Designing a nanobody against a TRM112-like protein

How can one binder suit a surface that mixes oily side chains, charged groups and exposed loop backbone? That is the problem posed by this site on the multifunctional methyltransferase subunit TRM112-like protein from Culicomorpha. All structures and binding effects here are computed predictions, not laboratory measurements.

Target: MKVKEVSGNREAVKMKLLTYNFLTSKCIRGVKVGYPLKLHVQEKKEVQAEFSPEFITKTLPRLEWPAIYAAAQVMNCSENLPQELSESMTQDQDFLKQVHHVLLEIDIVKGNLECPETGRLFPITDGIPNMLLNEHEV

Starting nanobody: DVQLVESGGGLVQPGGSLRLSCVASGFQLVLFIMGWVRQAPGKGLEWVSEIEPRGSTDYADSVKGRFAISRDNAKNTLYLQMNRLKPEDTAVYYCARGEILDDEFKYAGQGTQVTVSS

Numbering is sequential along each chain and follows no antibody scheme. Mutated residues belong to the binder, and the partners they touch belong to the target. Each step modifies the current lead, the best design so far, and its mutations are dropped unless they improve on it.

1. Problem: Binder Glu104 rests against target Lys4 and forms a salt bridge with it. What does aspartate in place of Glu104 do?

Solution: The mutation is predicted to be tolerated. The shorter side chain finds no steady partner, and binder Phe32 leaves Val13, so neither contact seems essential here.

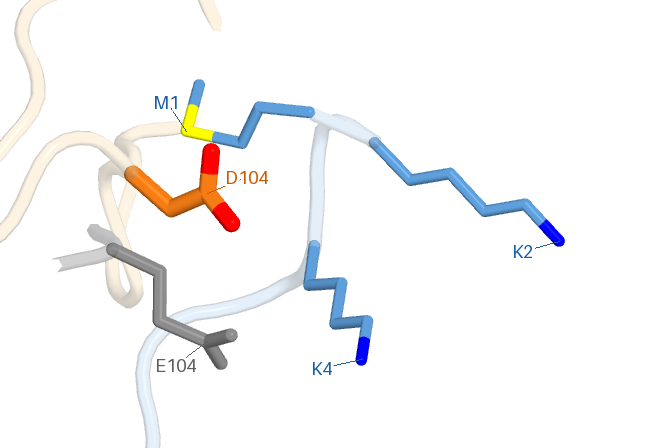
Aspartate in place of Glu104 near target Lys4, with the old side chain gray, the new one orange and target residues blue. Throughout, dashed lines are the polar contacts of just the one model drawn; only those that persist from model to model count as bonds in the text.

2. Problem: Glu50 has no steady partner, Glu104 pairs with Lys4, and Tyr107 touches Val6 and Arg10 while hydrogen-bonding to the Asn9 backbone. What follows from isoleucine in place of both Glu50 and Glu104, plus leucine in place of Tyr107?

Solution: The modelled interaction holds level. Ile50 meets Met1 and Ile104 lies against Lys4, while Leu107 only grazes Val6 and Gly8. Gains may offset losses.

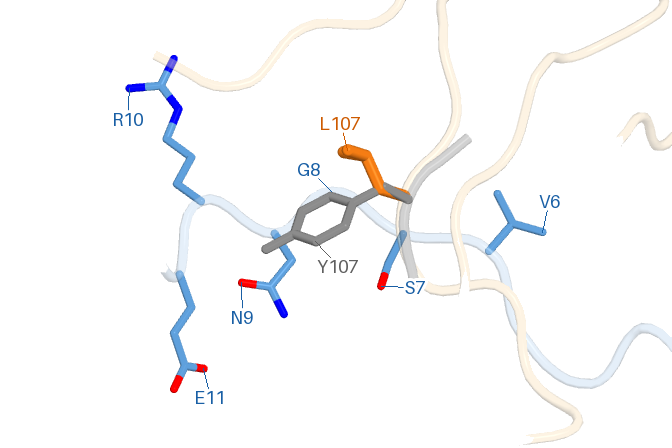
Leucine in place of Tyr107, near target Val6, Gly8 and Arg10.

3. Problem: Phe32 touches Val13, Asp103 forms a salt bridge with Lys58, and Tyr107 contacts Val6, Asn9 and Arg10. What about tryptophan in place of Phe32, glutamine in place of Asp103 and valine in place of Tyr107?

Solution: The combination is predicted to be damaging. No reliable pose emerges, so the lost charge and altered sizes are only possible causes.

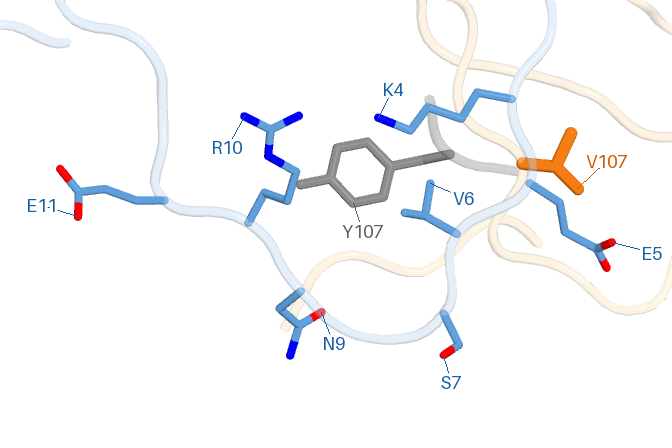
Valine in place of Tyr107, near target Val6, Asn9 and Arg10.

4. Problem: Leu101 nestles against target Leu18, Phe55 and Leu104. How does glycine in place of Leu101 fare?

Solution: It is predicted to be tolerated. Glycine merely brushes Phe55, which suggests that leucine's packing contributes little overall.

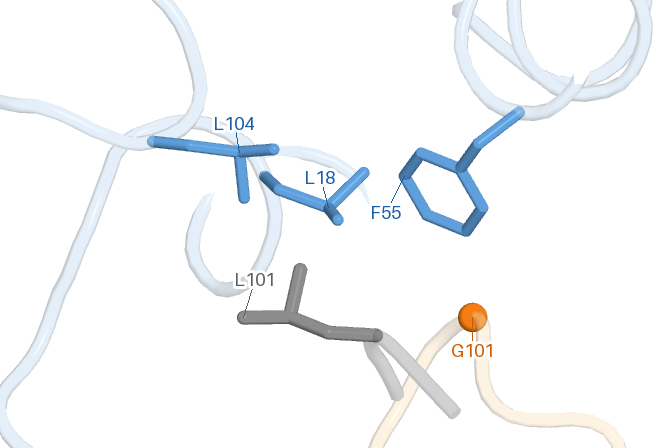
Glycine in place of Leu101, with target Leu18, Phe55 and Leu104.

5. Problem: Val30 touches Met131, Lys106 shares a backbone hydrogen bond with Ser7, and Tyr107 contacts Val6, Asn9 and Arg10. What happens with tyrosine in place of Val30, arginine in place of Lys106 and glutamate in place of Tyr107?

Solution: The modelled interaction gets weaker, and the binder cannot be placed with confidence. As in step 3, Tyr107 is lost, but neither step isolates its effect.

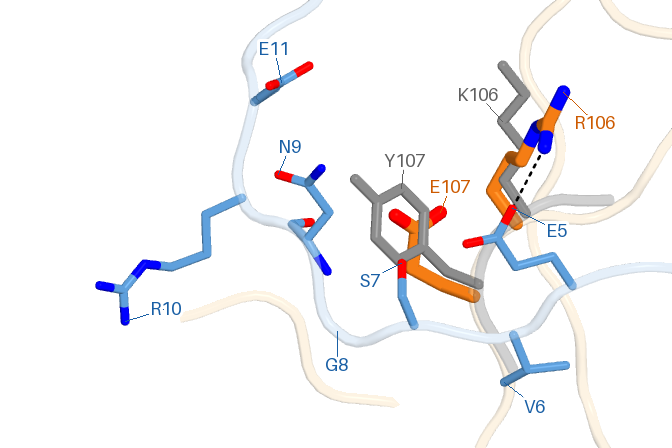
Glutamate in place of Tyr107 and arginine in place of Lys106, along target Glu5 to Glu11.

6. Problem: Gln28 hydrogen-bonds to the backbone of Pro129, Met131 and Leu132, and lies against Asn130 and Leu132. What does alanine in place of Gln28 do?

Solution: This mutation is predicted to be damaging and leaves the pose uncertain. Alanine lacks the side-chain amide, so it probably releases an anchor on this target loop.

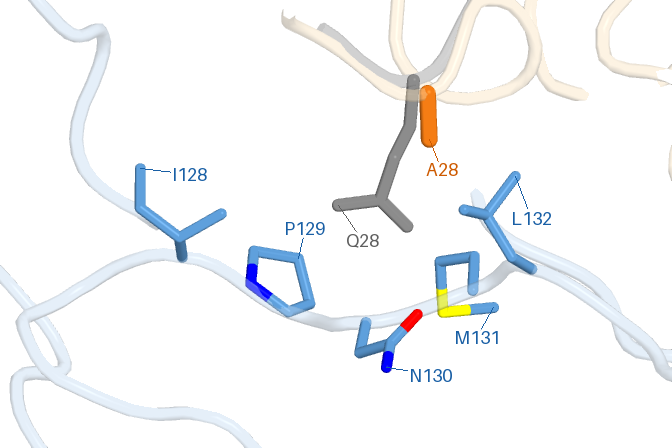
Alanine in place of Gln28, beside target Ile128 to Leu132.

7. Problem: Leu101 touches target Leu18, Phe55 and Leu104, Asp102 has no steady partner, and the Lys106 backbone bonds to Ser7. What comes of methionine in place of Leu101, arginine in place of Asp102 and aspartate in place of Lys106?

Solution: The modelled interaction gets stronger, and this becomes the current lead. Met101 reaches Phe22, Phe55, Lys58, Thr59 and Arg62, with a backbone hydrogen bond to Lys58. Arg102 lies against Phe55, Asp106 grazes Val6 and Arg10, and binder Trp47 meets Met1. Flexible methionine may fit these helices better, though the mutations share the credit.

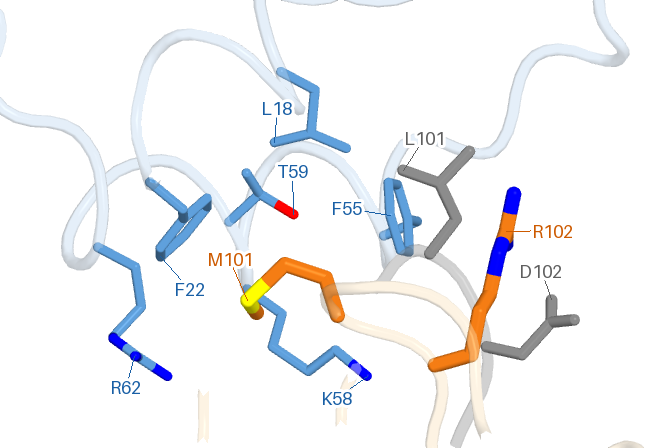
Methionine in place of Leu101 and arginine in place of Asp102, near target Phe22, Phe55 and Lys58.

8. Problem: Glu104 still forms its salt bridge with Lys4. How does aspartate in place of Glu104 fare in the current lead?

Solution: This time it is predicted to be damaging. Asp104 has no steady partner, binder Phe32 loses Val13, and binder Met101 trades Phe22 and Lys58 for target Leu104. The disturbed methionine may explain the contrast with step 1.

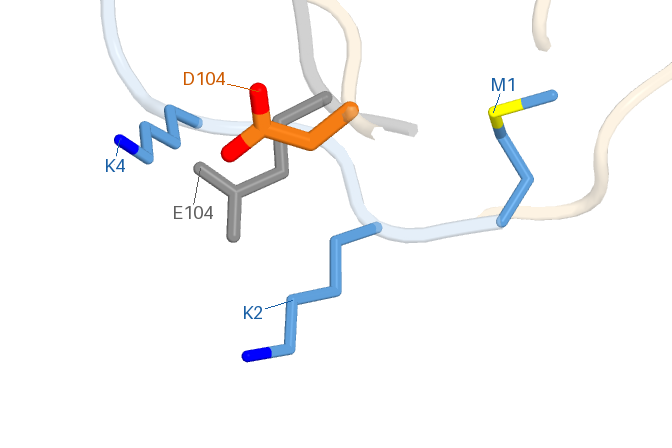
Aspartate in place of Glu104, with target Met1, Lys2 and Lys4.

9. Problem: Ile100 sits against Thr19 and Phe22. What is the effect of leucine in place of Ile100?

Solution: The modelled interaction gets weaker. Leu100 keeps both partners and adds Leu18, but binder Met101 loses its packing against Phe22 and Lys58, and binder Asn76 leaves Leu132. Different branching may unsettle the neighboring methionine.

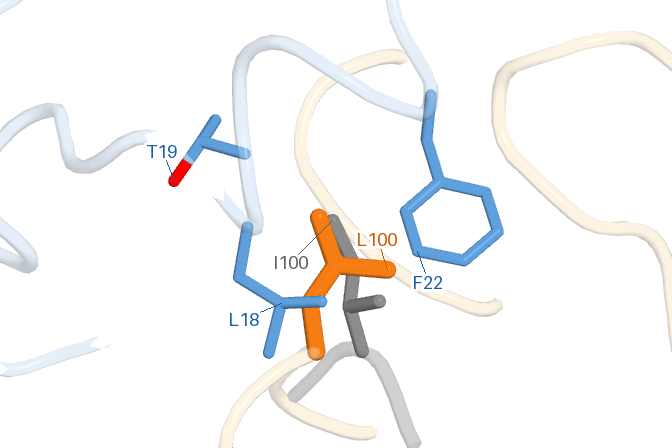
Leucine in place of Ile100, with target Leu18, Thr19 and Phe22.

10. Problem: Phe105 now rests on Met1. What does tyrosine in place of Phe105 do?

Solution: The mutation is predicted to be advantageous and joins the current lead. Tyr105 only skims Lys2 and Lys4, so the contacts do not explain the gain.

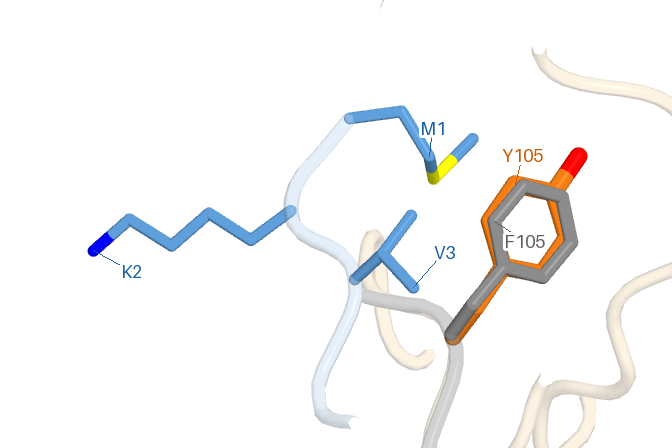
Tyrosine in place of Phe105, near target Met1, Lys2 and Val3.

11. Problem: Glu50 lacks a steady partner, Glu104 grazes Lys4, and Arg54 touches Phe22, Thr24 and Tyr35 while forming a salt bridge with Glu64. What about aspartate in place of both Glu50 and Glu104, with leucine in place of Arg54?

Solution: The modelled interaction gets much weaker, with no dependable pose. Leucine cannot pair with target Glu64, a plausible cause that is not tested alone.

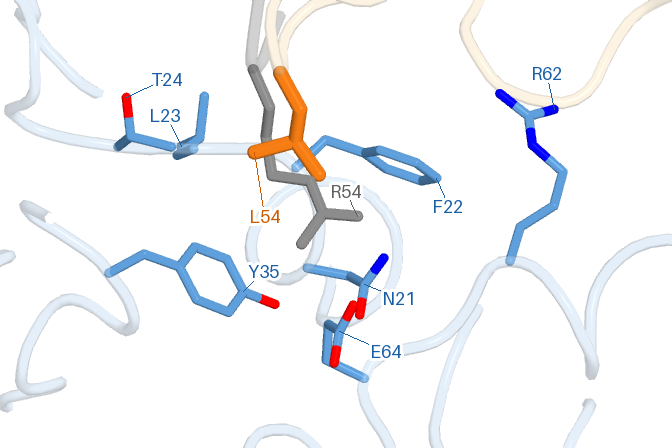
Leucine in place of Arg54, near target Phe22, Tyr35 and Glu64.

12. Problem: Leu31 touches Leu23 and Pro129, Arg54 has the partners just described, and Asp106 rests on Arg10. What follows from valine in place of Leu31, tyrosine in place of Arg54 and leucine in place of Asp106?

Solution: The set is predicted to be severely damaging, and its placement is unresolved. A second large loss involving Arg54 suggests that it matters, although the other mutations may contribute.

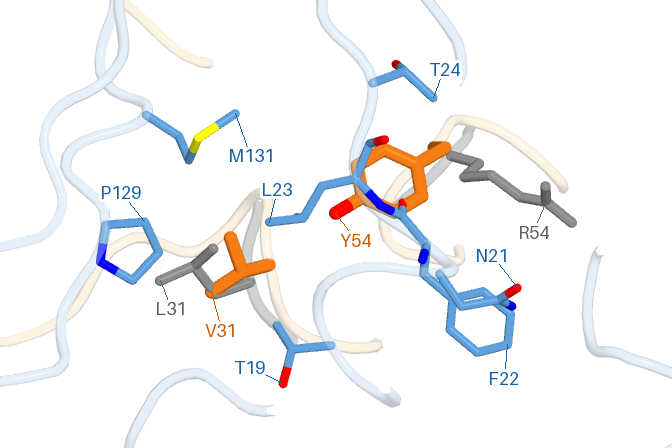
Tyrosine in place of Arg54 and valine in place of Leu31, near target Phe22, Leu23 and Pro129.

13. Problem: Phe32 leans on Val13. How does tyrosine in place of Phe32 fare?

Solution: The modelled interaction is about unchanged. Tyr32 lightly touches Ala12 and Val13, and its hydroxyl appears to add little.

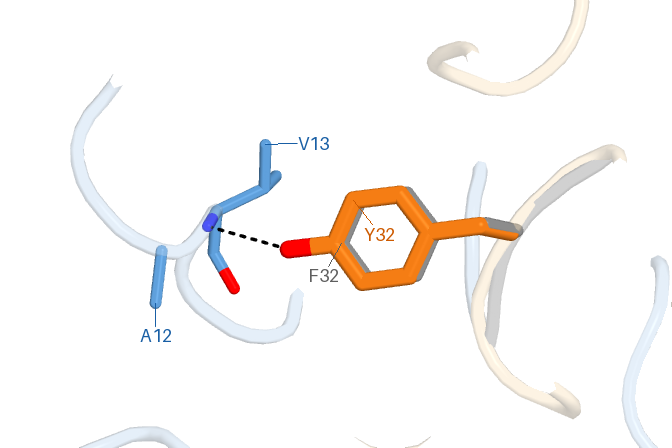
Tyrosine in place of Phe32, beside target Ala12 and Val13.

14. Problem: Glu50 has no steady partner, Pro53 touches Phe22, and Tyr105 skims Lys2 and Lys4. What happens with serine in place of Glu50, tryptophan in place of Pro53 and methionine in place of Tyr105?

Solution: Together they are predicted to be damaging. Ser50 stays unpaired, Trp53 keeps Phe22, and Met105 touches Met1 and makes backbone bonds with Lys2 and Lys4. Losses elsewhere may outweigh the gains: binder Asn73 leaves Cys27, binder Ala74 leaves Glu135, and binder Met101 loses its hydrogen bond to Lys58.

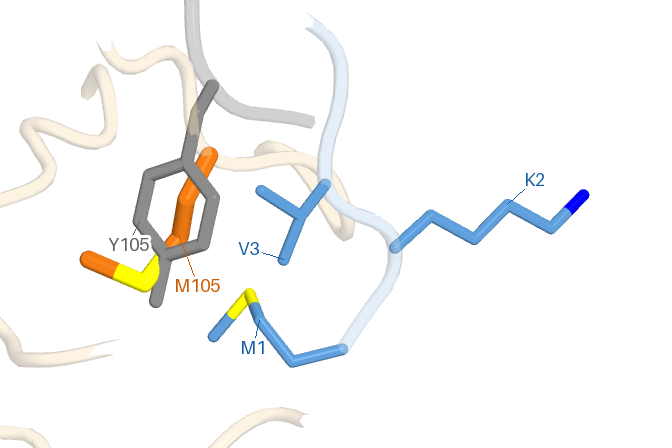
Methionine in place of Tyr105, near target Met1, Lys2 and Val3.

15. Problem: Phe32 touches Val13, Glu52 forms a salt bridge with Arg62, and Glu104 grazes Lys4. What comes of tyrosine in place of Phe32, with aspartate in place of both Glu52 and Glu104?

Solution: The modelled interaction gets stronger, and all three enter the current lead. Tyr32 brushes Ala12 and Val13, Asp52 keeps the bridge, and binder Arg54 gains a bond to the Asn21 backbone. Asp104 now hydrogen-bonds to Ser7 and pairs with Arg10. Given steps 1 and 8, its value probably depends on the surrounding residues.

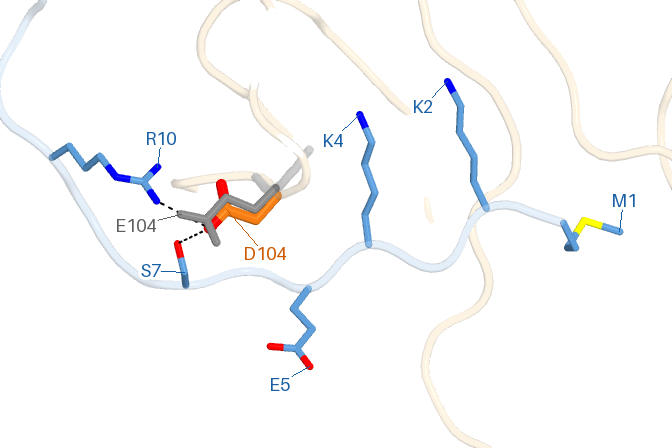
Aspartate in place of Glu104, with target Lys4, Ser7 and Arg10.

16. Problem: Leu29 has no steady partner, Ile100 touches Leu18, Thr19 and Phe22, and Tyr105 rests on Lys4 with backbone bonds to Glu5 and Ser7. What about proline in place of both Leu29 and Ile100, with phenylalanine in place of Tyr105?

Solution: The modelled interaction gets far weaker. Pro29 finds no partner, Pro100 retains only Phe22, and Phe105 keeps only the Glu5 bond. Prolines restrict the backbone and may distort the binding loops, but no single cause is isolated.

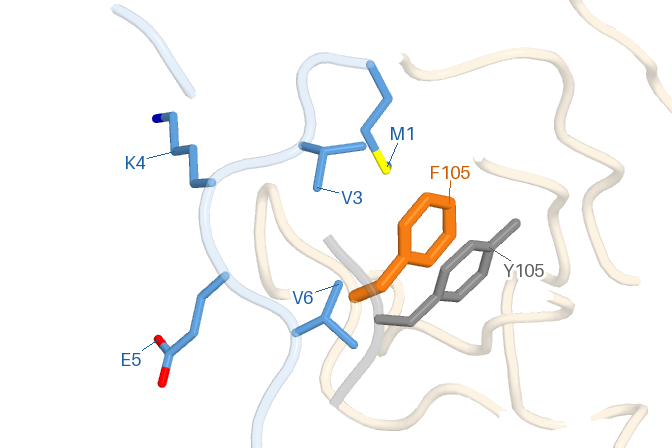
Phenylalanine in place of Tyr105, near target Lys4, Glu5 and Val6.

17. Problem: Ile33 makes no steady target contact. What does valine in place of Ile33 do?

Solution: It is predicted to be advantageous and is kept. Val33 also lacks a partner, but neighboring binder Tyr32 gains a hydrogen bond to the Val13 backbone, while binder Ala74 leaves Leu133. The smaller side chain may let Tyr32 settle differently.

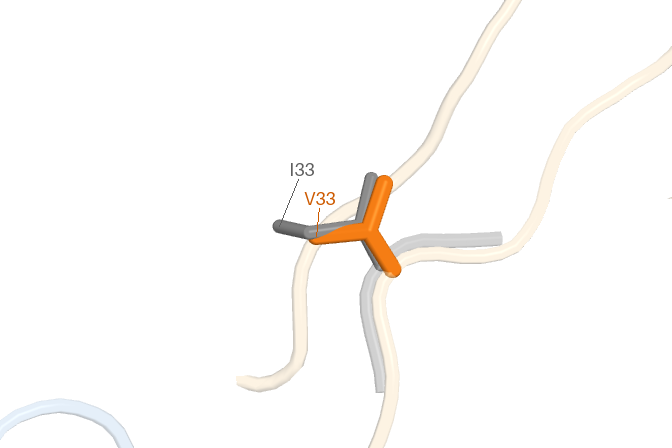
Valine in place of Ile33, with no target residue close enough to draw.

The design from step 17 is the best overall. It carries Tyr32, Val33, Asp52, Met101, Arg102, Asp104, Tyr105 and Asp106. Its modelled interaction is far stronger than the starting nanobody's, and its interface is predicted with moderate confidence.

Final nanobody: DVQLVESGGGLVQPGGSLRLSCVASGFQLVLYVMGWVRQAPGKGLEWVSEIDPRGSTDYADSVKGRFAISRDNAKNTLYLQMNRLKPEDTAVYYCARGEIMRDDYDYAGQGTQVTVSS

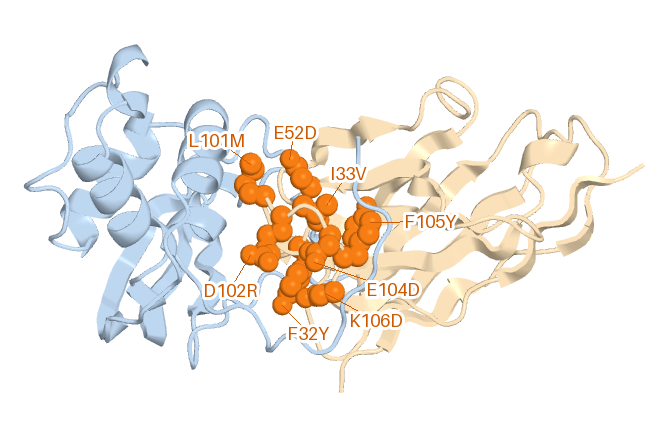
The final complex, with the target pale blue, the binder pale orange and side chains that differ from the start as orange spheres.

What does this target want from a binder? The predictions favor glutamine at binder position 28, whose amide bonds to the target backbone around Met131. Against the helical surface bearing target Phe22 and Phe55, they favor hydrophobic isoleucine at 100 and flexible methionine at 101, the latter tested only in combination. Arginine at 54 appears valuable for both its packing and its pairing with target Glu64.

Acidic side chains at binder positions 52, 103 and 104 complement target Arg62, Lys58 and Arg10, although aspartate at 104 depends on context. The predictions also favor tyrosine at 105, whose backbone pairs with target Glu5 and Ser7, and valine at 33 beside binder Tyr32. They argue against trimming Gln28 or putting leucine at 100 and, from combined mutations only, against uncharged replacements for Arg54, valine or glutamate at 107, and prolines at 29 and 100.